Designing a minibinder against the bacterial ribonuclease VapC

Our target is the bacterial ribonuclease VapC, with this sequence: MGQLVMASSSIIYIDTSIFIYTVEGNPDYYSLLQPLWSKFQLGEIEIISSELILMETLVVPLRNANNALIADYEQLLLSSDMRLISISQSVLSQAATLRATTNLKTPDAIHAATALSVNCTQFITNDKAFRNVSGLPVVVLSEVLAS

We start from this minibinder: SRLAQLAALYGERFAEAGFPDAVPLVFKDKSGEVRVFVPAPADEKPAVERERERLNREFADKIRALQ

The predicted pose of the binder on its target:
């Protein structure tokens, strides 16, 4: 099993699935993600995502009336030191271009466009389709696990 | 930072309690209250929550000093 490796002062973009694996304790990835969150807690790295992550994380808990999980997601996303980047007109324009030139669906295109706008050091995801985005420093979590 | 030091104390105690992969996330909410969140797999979550609550009581003075 490989390990996530991040230099001090790295800017790490995570997509929604990575955050869900963390909060809901995914048994396959929970331990692999430990160094990410440890370095974040120590202030050694920044973790960034899109404000879209708030919507994406809340759909299933809202559907299931899971109030505890709703509170966990809202508290962490709105109160922690994670940076959530607004979905600007320029992000939406770039996301449209990415949809036109790759096989990304709209949520993924917004994440990729947002990550490009902040020049992240690593883009951590479990979806290999992000490799179709030129200039995005993709790290696929399942491949780190298998390495 | 003082929040990171508190998180390290929680982490040491979780490791001693049998949860070495636990990463306590410690932050101030918008009202200035210190919050401790400890992600856990579903089968461990009840035990992790009991330990977090116990440590919240044990570390109450440290938490108040940060608020």
């Amino acid at each position: 099993m490989g390990q996530l490796v991040m230099a001090s002062s790295s800017i790490i973009y995570i997509d929604t699935s990575i955050f869900i694996y963390t909060v809901e304790g995914n048994p396959d990835y929970y331990s692999l993600l430990q160094p990410l969150w440890s370095k974040f807690q120590l202030g050694e790295i920044e973790i960034i995502s899109s404000e879209l992550i708030l919507m994406e994380t809340l759909v299933v808990p809202l559907r299931n009336a899971n109030n505890a999980l709703i509170a966990d997601y809202e508290q962490l996303l709105l109160s922690s030191d994670m940076r959530l980047i607004s979905i600007s007109q320029s992000v939406l324009s770039q996301a449209a271009t990415l949809r036109a030139t790759t096989n990304l669906k709209t949520p993924d295109a917004i994440h990729a466009a947002t990550a490009l706008s902040v020049n992240c050091t690593q883009f951590i995801t479990n979806d290999k389709a992000f490799r179709n985005v030129s200039g995005l420093p993709v790290v696929v979590l399942s491949e780190v696990l298998a390495s | 930072s003082r929040l990171a030091q508190l998180a390290a104390l929680y982490g040491e105690r979780f490791a001693e309690a049998g949860f070495p992969d636990a990463v306590p996330l410690v932050f101030k909410d918008k009202s200035g209250e210190v919050r401790v969140f400890v992600p856990a797999p579903a089968d461990e979550k009840p035990a992790v929550e009991r330990e977090r609550e116990r440590l919240n009581r044990e570390f109450a003075d440290k938490i108040r000093a940060l608020q």

Every structure and binding outcome here is a computed prediction, and none has been measured in the laboratory.

The first trial makes Asp29→Leu + Pro41→Ile in the binder, and the pair is predicted to be severely damaging. In the starting design, Asp29 on the first strand grazes the target's Ser79, while Pro41, in a loop, rests against the target's Tyr30. The variant cannot be placed reliably on the target, so we have no new contacts to inspect and cannot tell which substitution is responsible.

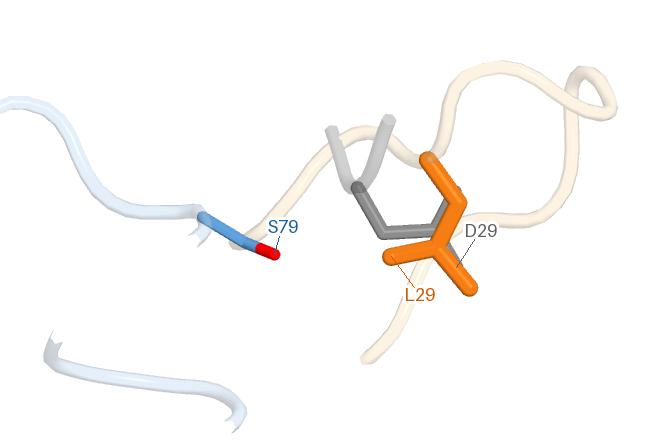
Binder Asp29→Leu is overlaid on the earlier design's pose near target Ser79, with the old side chain in gray, the new one in orange and the target in blue. Dashes in these pictures mark polar contacts in a single prediction; the description keeps to bonds found in a majority of the models.

Back on the starting design, Asp29→Leu + Ala40→Trp is also predicted to be very damaging. Binder Ala40 sits in a loop, lightly touching the target's Glu24, Gly25 and Tyr30. Tryptophan leans on Tyr30, while the new leucine only brushes target Gln75. Contacts shift elsewhere too: some form, but binder Asp21, Val23 and Phe27 let go of target Ser31, Trp37 and Ser80, respectively. The large ring may nudge the binder out of position, though Leu29 is common to both trials and could share the blame.

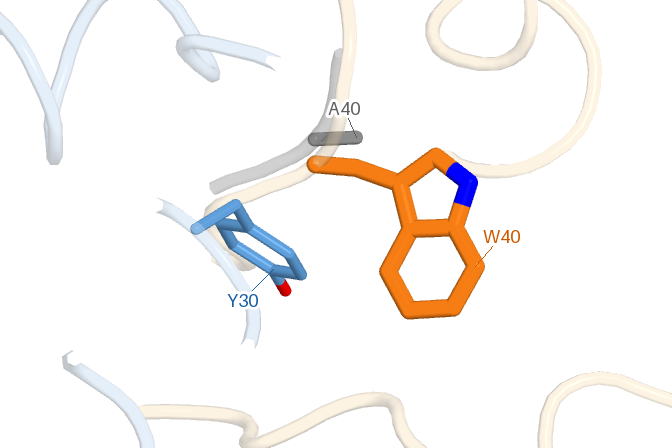
Binder Ala40→Trp is shown beside target Tyr30.

Next comes Asp21→Asn + Val26→Ile, which is predicted to be tolerated, leaving the starting design in place. Asparagine has much the same shape as aspartate and keeps the hydrogen bond from this binder loop to target Ser31. Binder position 26, on the first strand, bonds to target Gln41 through its backbone, which isoleucine can do just as valine does.

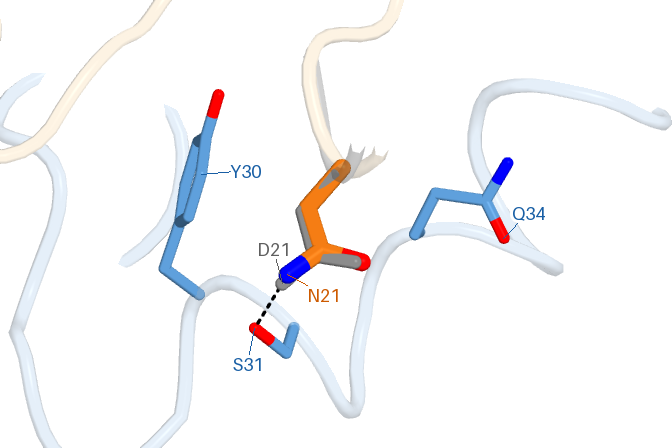
Binder Asp21→Asn appears with target Tyr30, Ser31 and Gln34.

Ala4→Ser + Phe37→Leu is predicted to be advantageous. On the binder's first helix, Ala4 only skims target Gln41 and Leu42, whereas serine has a hydroxyl and bonds to the backbone of Gln41. On the second strand, Leu37 keeps phenylalanine's contacts with target Asp72 and Leu76 but gives up target Val23. Binder Pro39 now meets that valine, and binder Pro41 reaches target Gly25. The benefit could come from the new hydrogen bond, a closer fit around the smaller side chain, or both. We carry both substitutions forward as the best design so far.

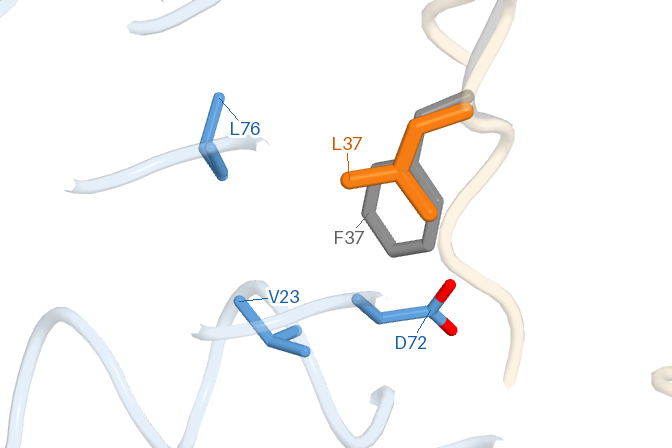
Binder Phe37→Leu is seen among target Val23, Asp72 and Leu76.

From there, Leu37→Phe + Ala42→Lys is predicted to be tolerated, with no real gain, so we keep neither. Phenylalanine recovers target Val23, while the two new proline contacts disappear, along with one between binder Leu25 and target Leu76. Lys42, on the binder's second helix, only grazes target Glu24 and Gly25. This suggests that leucine is not essential to the previous gain, although the accompanying lysine prevents a clean comparison.

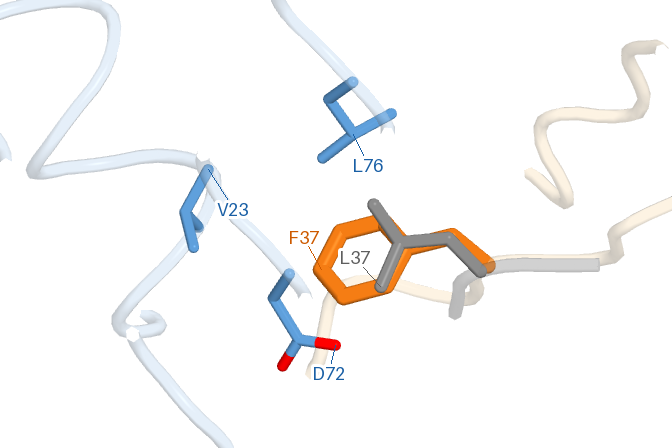
Binder Leu37→Phe is drawn with target Val23, Asp72 and Leu76.

With Asp21→Met + Leu25→Val, the predicted effect is severely damaging. In the best design so far, Asp21 lies against target Tyr30 and bonds to Ser31, and the first strand's Leu25 touches both Trp37 and Leu76 of the target. The variant has no dependable binding arrangement. Methionine is a poor hydrogen bond partner and valine may be too short to span those two hydrophobic residues, but either explanation is an inference.

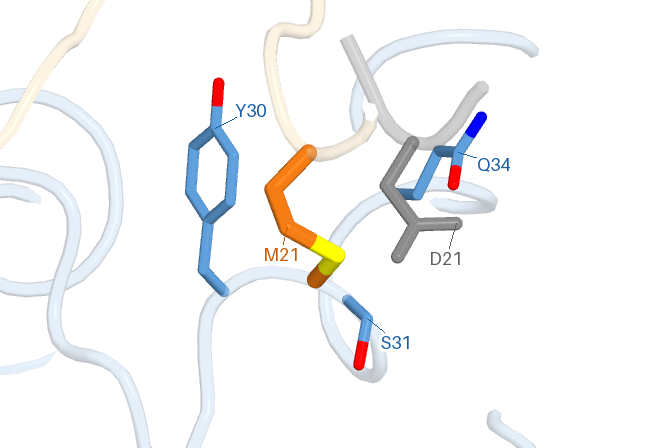
This view shows binder Asp21→Met with target Tyr30, Ser31 and Gln34.

In the same binder loop, Asp21→Glu + Ala22→Ser is predicted to be strongly damaging. Glutamate keeps the charge of the group that bonds to target Ser31 but carries it one carbon farther out. Serine adds a hydroxyl where alanine lightly touches target Tyr30 and Gln34. The loop may be sensitive to such small changes, but without a trustworthy model of the complex we cannot see how.

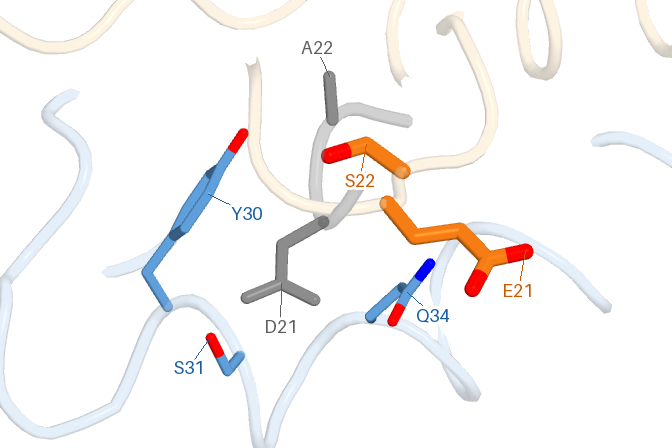
Binder Asp21→Glu + Ala22→Ser is superimposed on the earlier design's pose, with target Tyr30, Ser31 and Gln34.

The single substitution Arg35→Gln is predicted to be tolerated. Both side chains lie against target Gln75 from the binder's second strand, so this contact probably depends more on a long side chain than on a positive charge. With nothing gained, arginine stays.

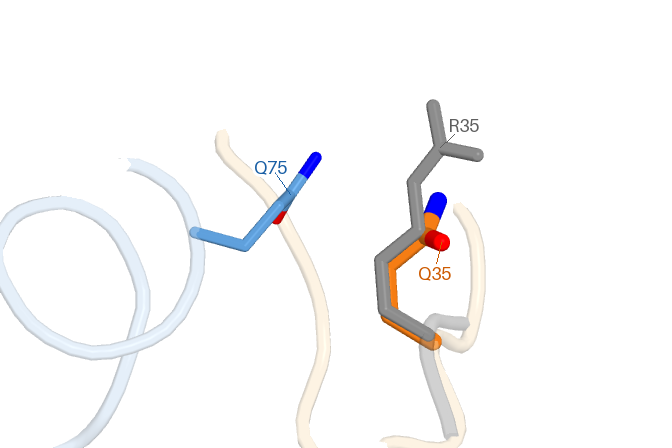
Binder Arg35→Gln is shown next to target Gln75.

Now take Val26→Thr + Ala40→Tyr, which is predicted to be highly damaging. Binder Thr26 keeps the backbone hydrogen bond to target Gln41 and adds one from its side chain, and Tyr40 turns alanine's light touch on target Tyr30 into fuller packing. These contacts look helpful and do not explain the result. We can note, though, that this is again a poor outcome with a large ring at binder position 40.

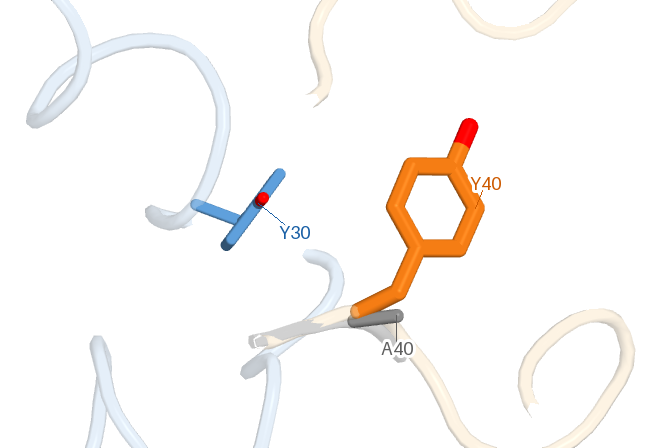
Binder Ala40→Tyr appears alongside target Tyr30.

Phe27→Tyr + Ala40→Pro is likewise predicted to be very damaging, and yields no reliable placement. Phe27, on the binder's first strand, nestles among target Gln75, Leu76, Ser79 and Ser80, where an added hydroxyl might lack room. Proline at position 40 would restrict the binder's loop near target Tyr30 and remove a backbone hydrogen bond donor. We cannot separate the two effects.

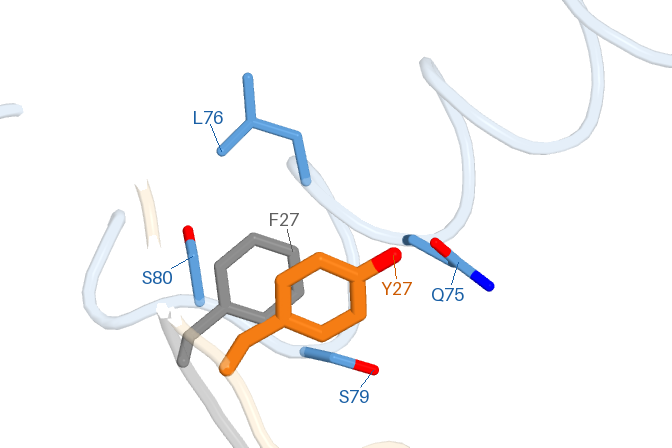
Binder Phe27→Tyr is overlaid on the earlier design's pose among target Gln75, Leu76, Ser79 and Ser80.

On the binder's first helix, Leu3→Val + Ser4→Pro is predicted to be tolerated. Position 3 only brushes target Gln41 with either residue. Proline gives up serine's hydrogen bond but settles against target Leu42, while binder Arg2 comes to rest on target Phe40 and Gln41 and bonds to the Phe40 backbone. Proline is often accepted in a helix's first turn, and the new contacts may offset the lost one. The best design so far is unchanged.

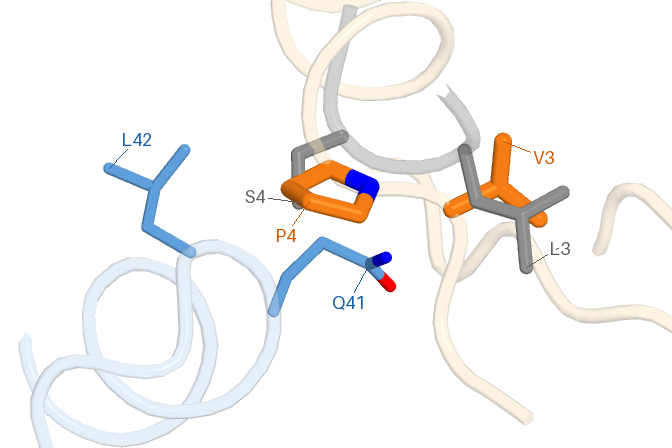
Binder Leu3→Val + Ser4→Pro is drawn with target Gln41 and Leu42.

For Pro24→Tyr + Arg35→Thr, the outcome is predicted to be severely damaging. On the binder's first strand, Pro24 skims target Gln41, and the much larger tyrosine adds only glancing contacts with Gln34 and Ser38. The short Thr35 hardly reaches target Gln75. Binder Val23 gains contact with target Tyr30, but binder Asp21 loses its bond to target Ser31, and binder Leu25 and Phe27 both come away from target Leu76. Losing that hydrophobic packing is a plausible cost, whichever substitution causes it.

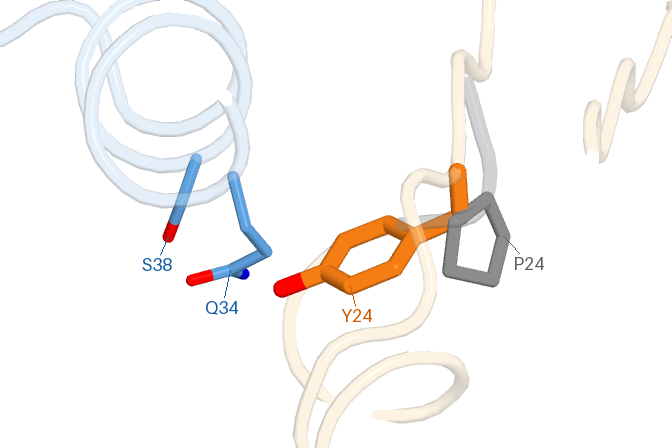
Binder Pro24→Tyr is seen with target Gln34 and Ser38.

Val23→Pro + Ala40→Ser is predicted to be strongly damaging, and the model cannot settle on how the variant sits. Binder Val23 normally lies against target Gln34 and Trp37. Proline often distorts a strand, which makes it a tempting suspect, but the loop near target Tyr30 has changed as well.

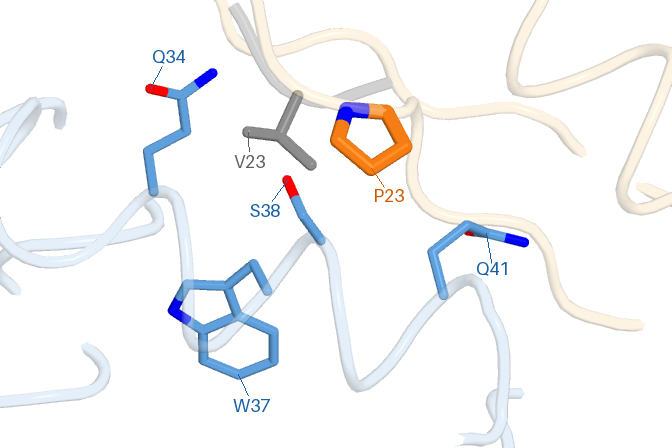
Binder Val23→Pro is superimposed on the earlier design's pose, with target Gln34, Trp37, Ser38 and Gln41.

Ala40→Ser on its own is predicted to be severely damaging too, again with no dependable placement. Adding just a hydroxyl where alanine skims target Glu24, Gly25 and Tyr30 is enough, so the previous trial cannot convict the proline. Bulk alone seems an incomplete explanation. This spot may need a side chain that is both tiny and nonpolar, or alanine may support the loop's shape.

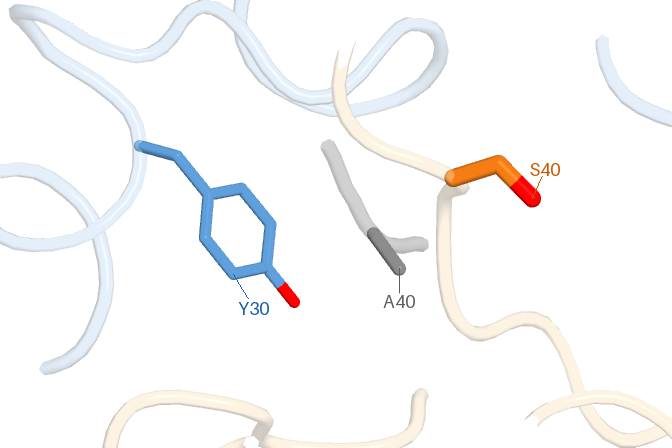
This view shows binder Ala40→Ser and target Tyr30.

Next, Gly11→Lys + Leu37→Val is predicted to be advantageous. Gly11, in the binder's first helix, has no consistent contact with the target, and lysine only grazes target Gln34. Val37 keeps leucine's contacts with target Asp72 and Leu76, and binder Lys45 gains a salt bridge to Asp72. Lysine suits a helix better than glycine does, and valine suits a strand and may leave room for Lys45 to approach. Either could help, and both become part of the best design so far.

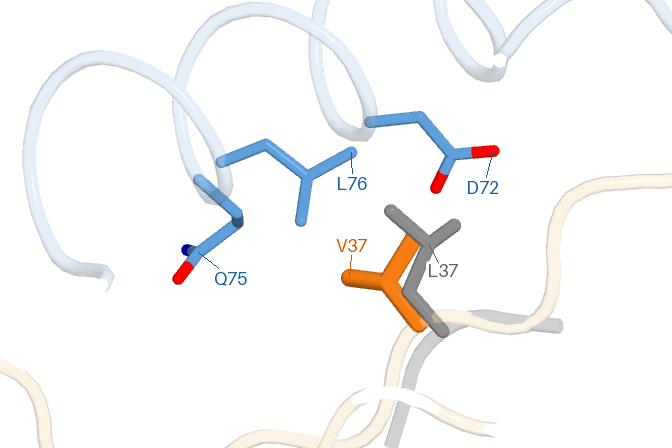
Binder Leu37→Val appears with target Asp72, Gln75 and Leu76.

On this new background, Ala40→Leu is predicted to be highly damaging. Alanine's light contacts with target Val23, Glu24, Gly25 and Tyr30 give way to leucine pressing on Tyr30. Binder Asp21 shifts from target Tyr30 and Ser31 to Gln34, and binder Pro39 loses target Val23. Being nonpolar is evidently not enough, and the larger side chain seems to gain its contact at its neighbours' expense.

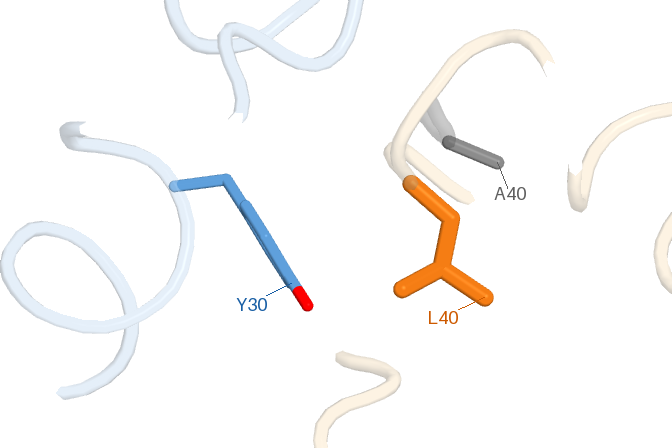
Binder Ala40→Leu is drawn beside target Tyr30.

Ala22→Met is predicted to be damaging, though less severely. Where alanine in this binder loop just touches target Tyr30, methionine lies against it. Binder Asp21 loses its contacts with target Tyr30 and Ser31 and instead makes a backbone hydrogen bond to Gln34. The longer side chain may be crowding its neighbour aside, and we keep alanine.

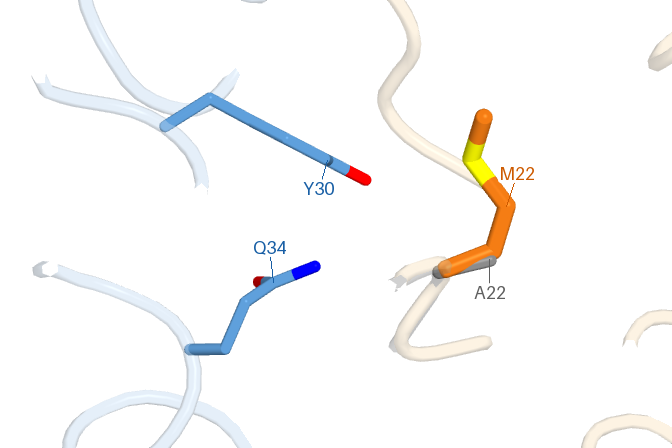
Binder Ala22→Met is shown with target Tyr30 and Gln34.

On the binder's second strand, Pro39→Leu is predicted to be advantageous, and we keep it. Proline contacts target Thr22 and Val23 and makes a backbone hydrogen bond to Tyr30. Leucine retains Thr22 and that bond, and trades Val23 for the target's aromatic Tyr30 and Trp37, which plausibly suit its longer hydrophobic side chain. Binder Ala42 takes over from Pro41 against target Gly25 and adds a hydrogen bond between the two backbones. Binder Asp21 now bonds to target Tyr30 through its backbone instead of resting on it, and loses target Ser31, so the Ser31 bond appears dispensable.

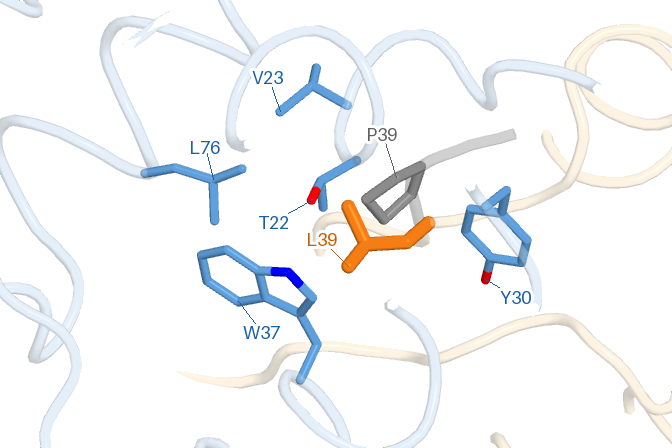
Binder Pro39→Leu is seen among target Thr22, Val23, Tyr30, Trp37 and Leu76.

That gives us the best design overall, which carries Ala4→Ser + Gly11→Lys + Phe37→Val + Pro39→Leu. It is predicted to be far better than the starting design, and its interface is modelled with confidence. Its sequence is: SRLSQLAALYKERFAEAGFPDAVPLVFKDKSGEVRVVVLAPADEKPAVERERERLNREFADKIRALQ

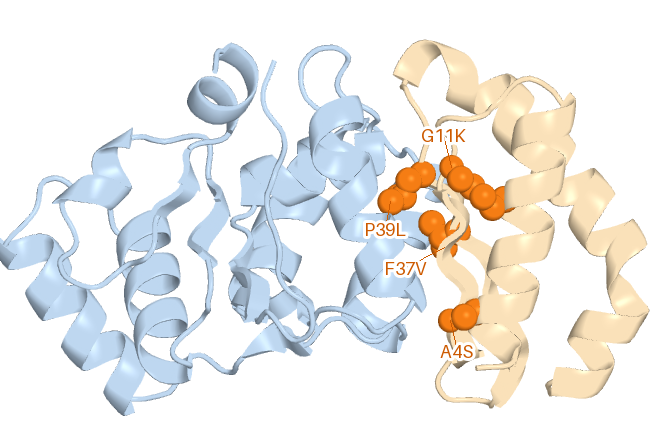
The whole final complex has the target in pale blue and the binder in pale orange, with side chains that differ from the start as orange spheres.

So what does VapC want from a binder? The predictions favor two strands that lay mostly hydrophobic side chains against its helices. On the first, binder Val23 meets target Gln34 and Trp37, Leu25 spans target Trp37 and Leu76, and Phe27 covers target Gln75, Leu76, Ser79 and Ser80. On the second, leucine at binder position 39, reaching target Tyr30 and Trp37, is the one substitution predicted to help on its own. Position 37 accepts several hydrophobic residues, with valine in the best design, and position 35 takes a long side chain, arginine or glutamine, against target Gln75.

Around that core, the favored design has hydrogen bonds that involve backbone atoms: binder Ser4 and Val26 with target Gln41, Asp21 with target Tyr30, Ala42 with target Gly25, and Lys45, in the final model, with target Val23. The start of the first helix allows some variation, and position 21 does well with a short polar residue, aspartate or asparagine. Ser4, Lys11 and Val37 each arrive with another substitution, so their individual worth remains uncertain.

Above all, the predictions favor keeping alanine at binder positions 22 and 40, beside target Tyr30. Methionine at 22 is damaging, and every variant that replaces Ala40 fares far worse, including those with serine or leucine alone. They argue against adding bulk in these loops merely to gain a contact, and favor reaching that tyrosine from the strand, at position 39.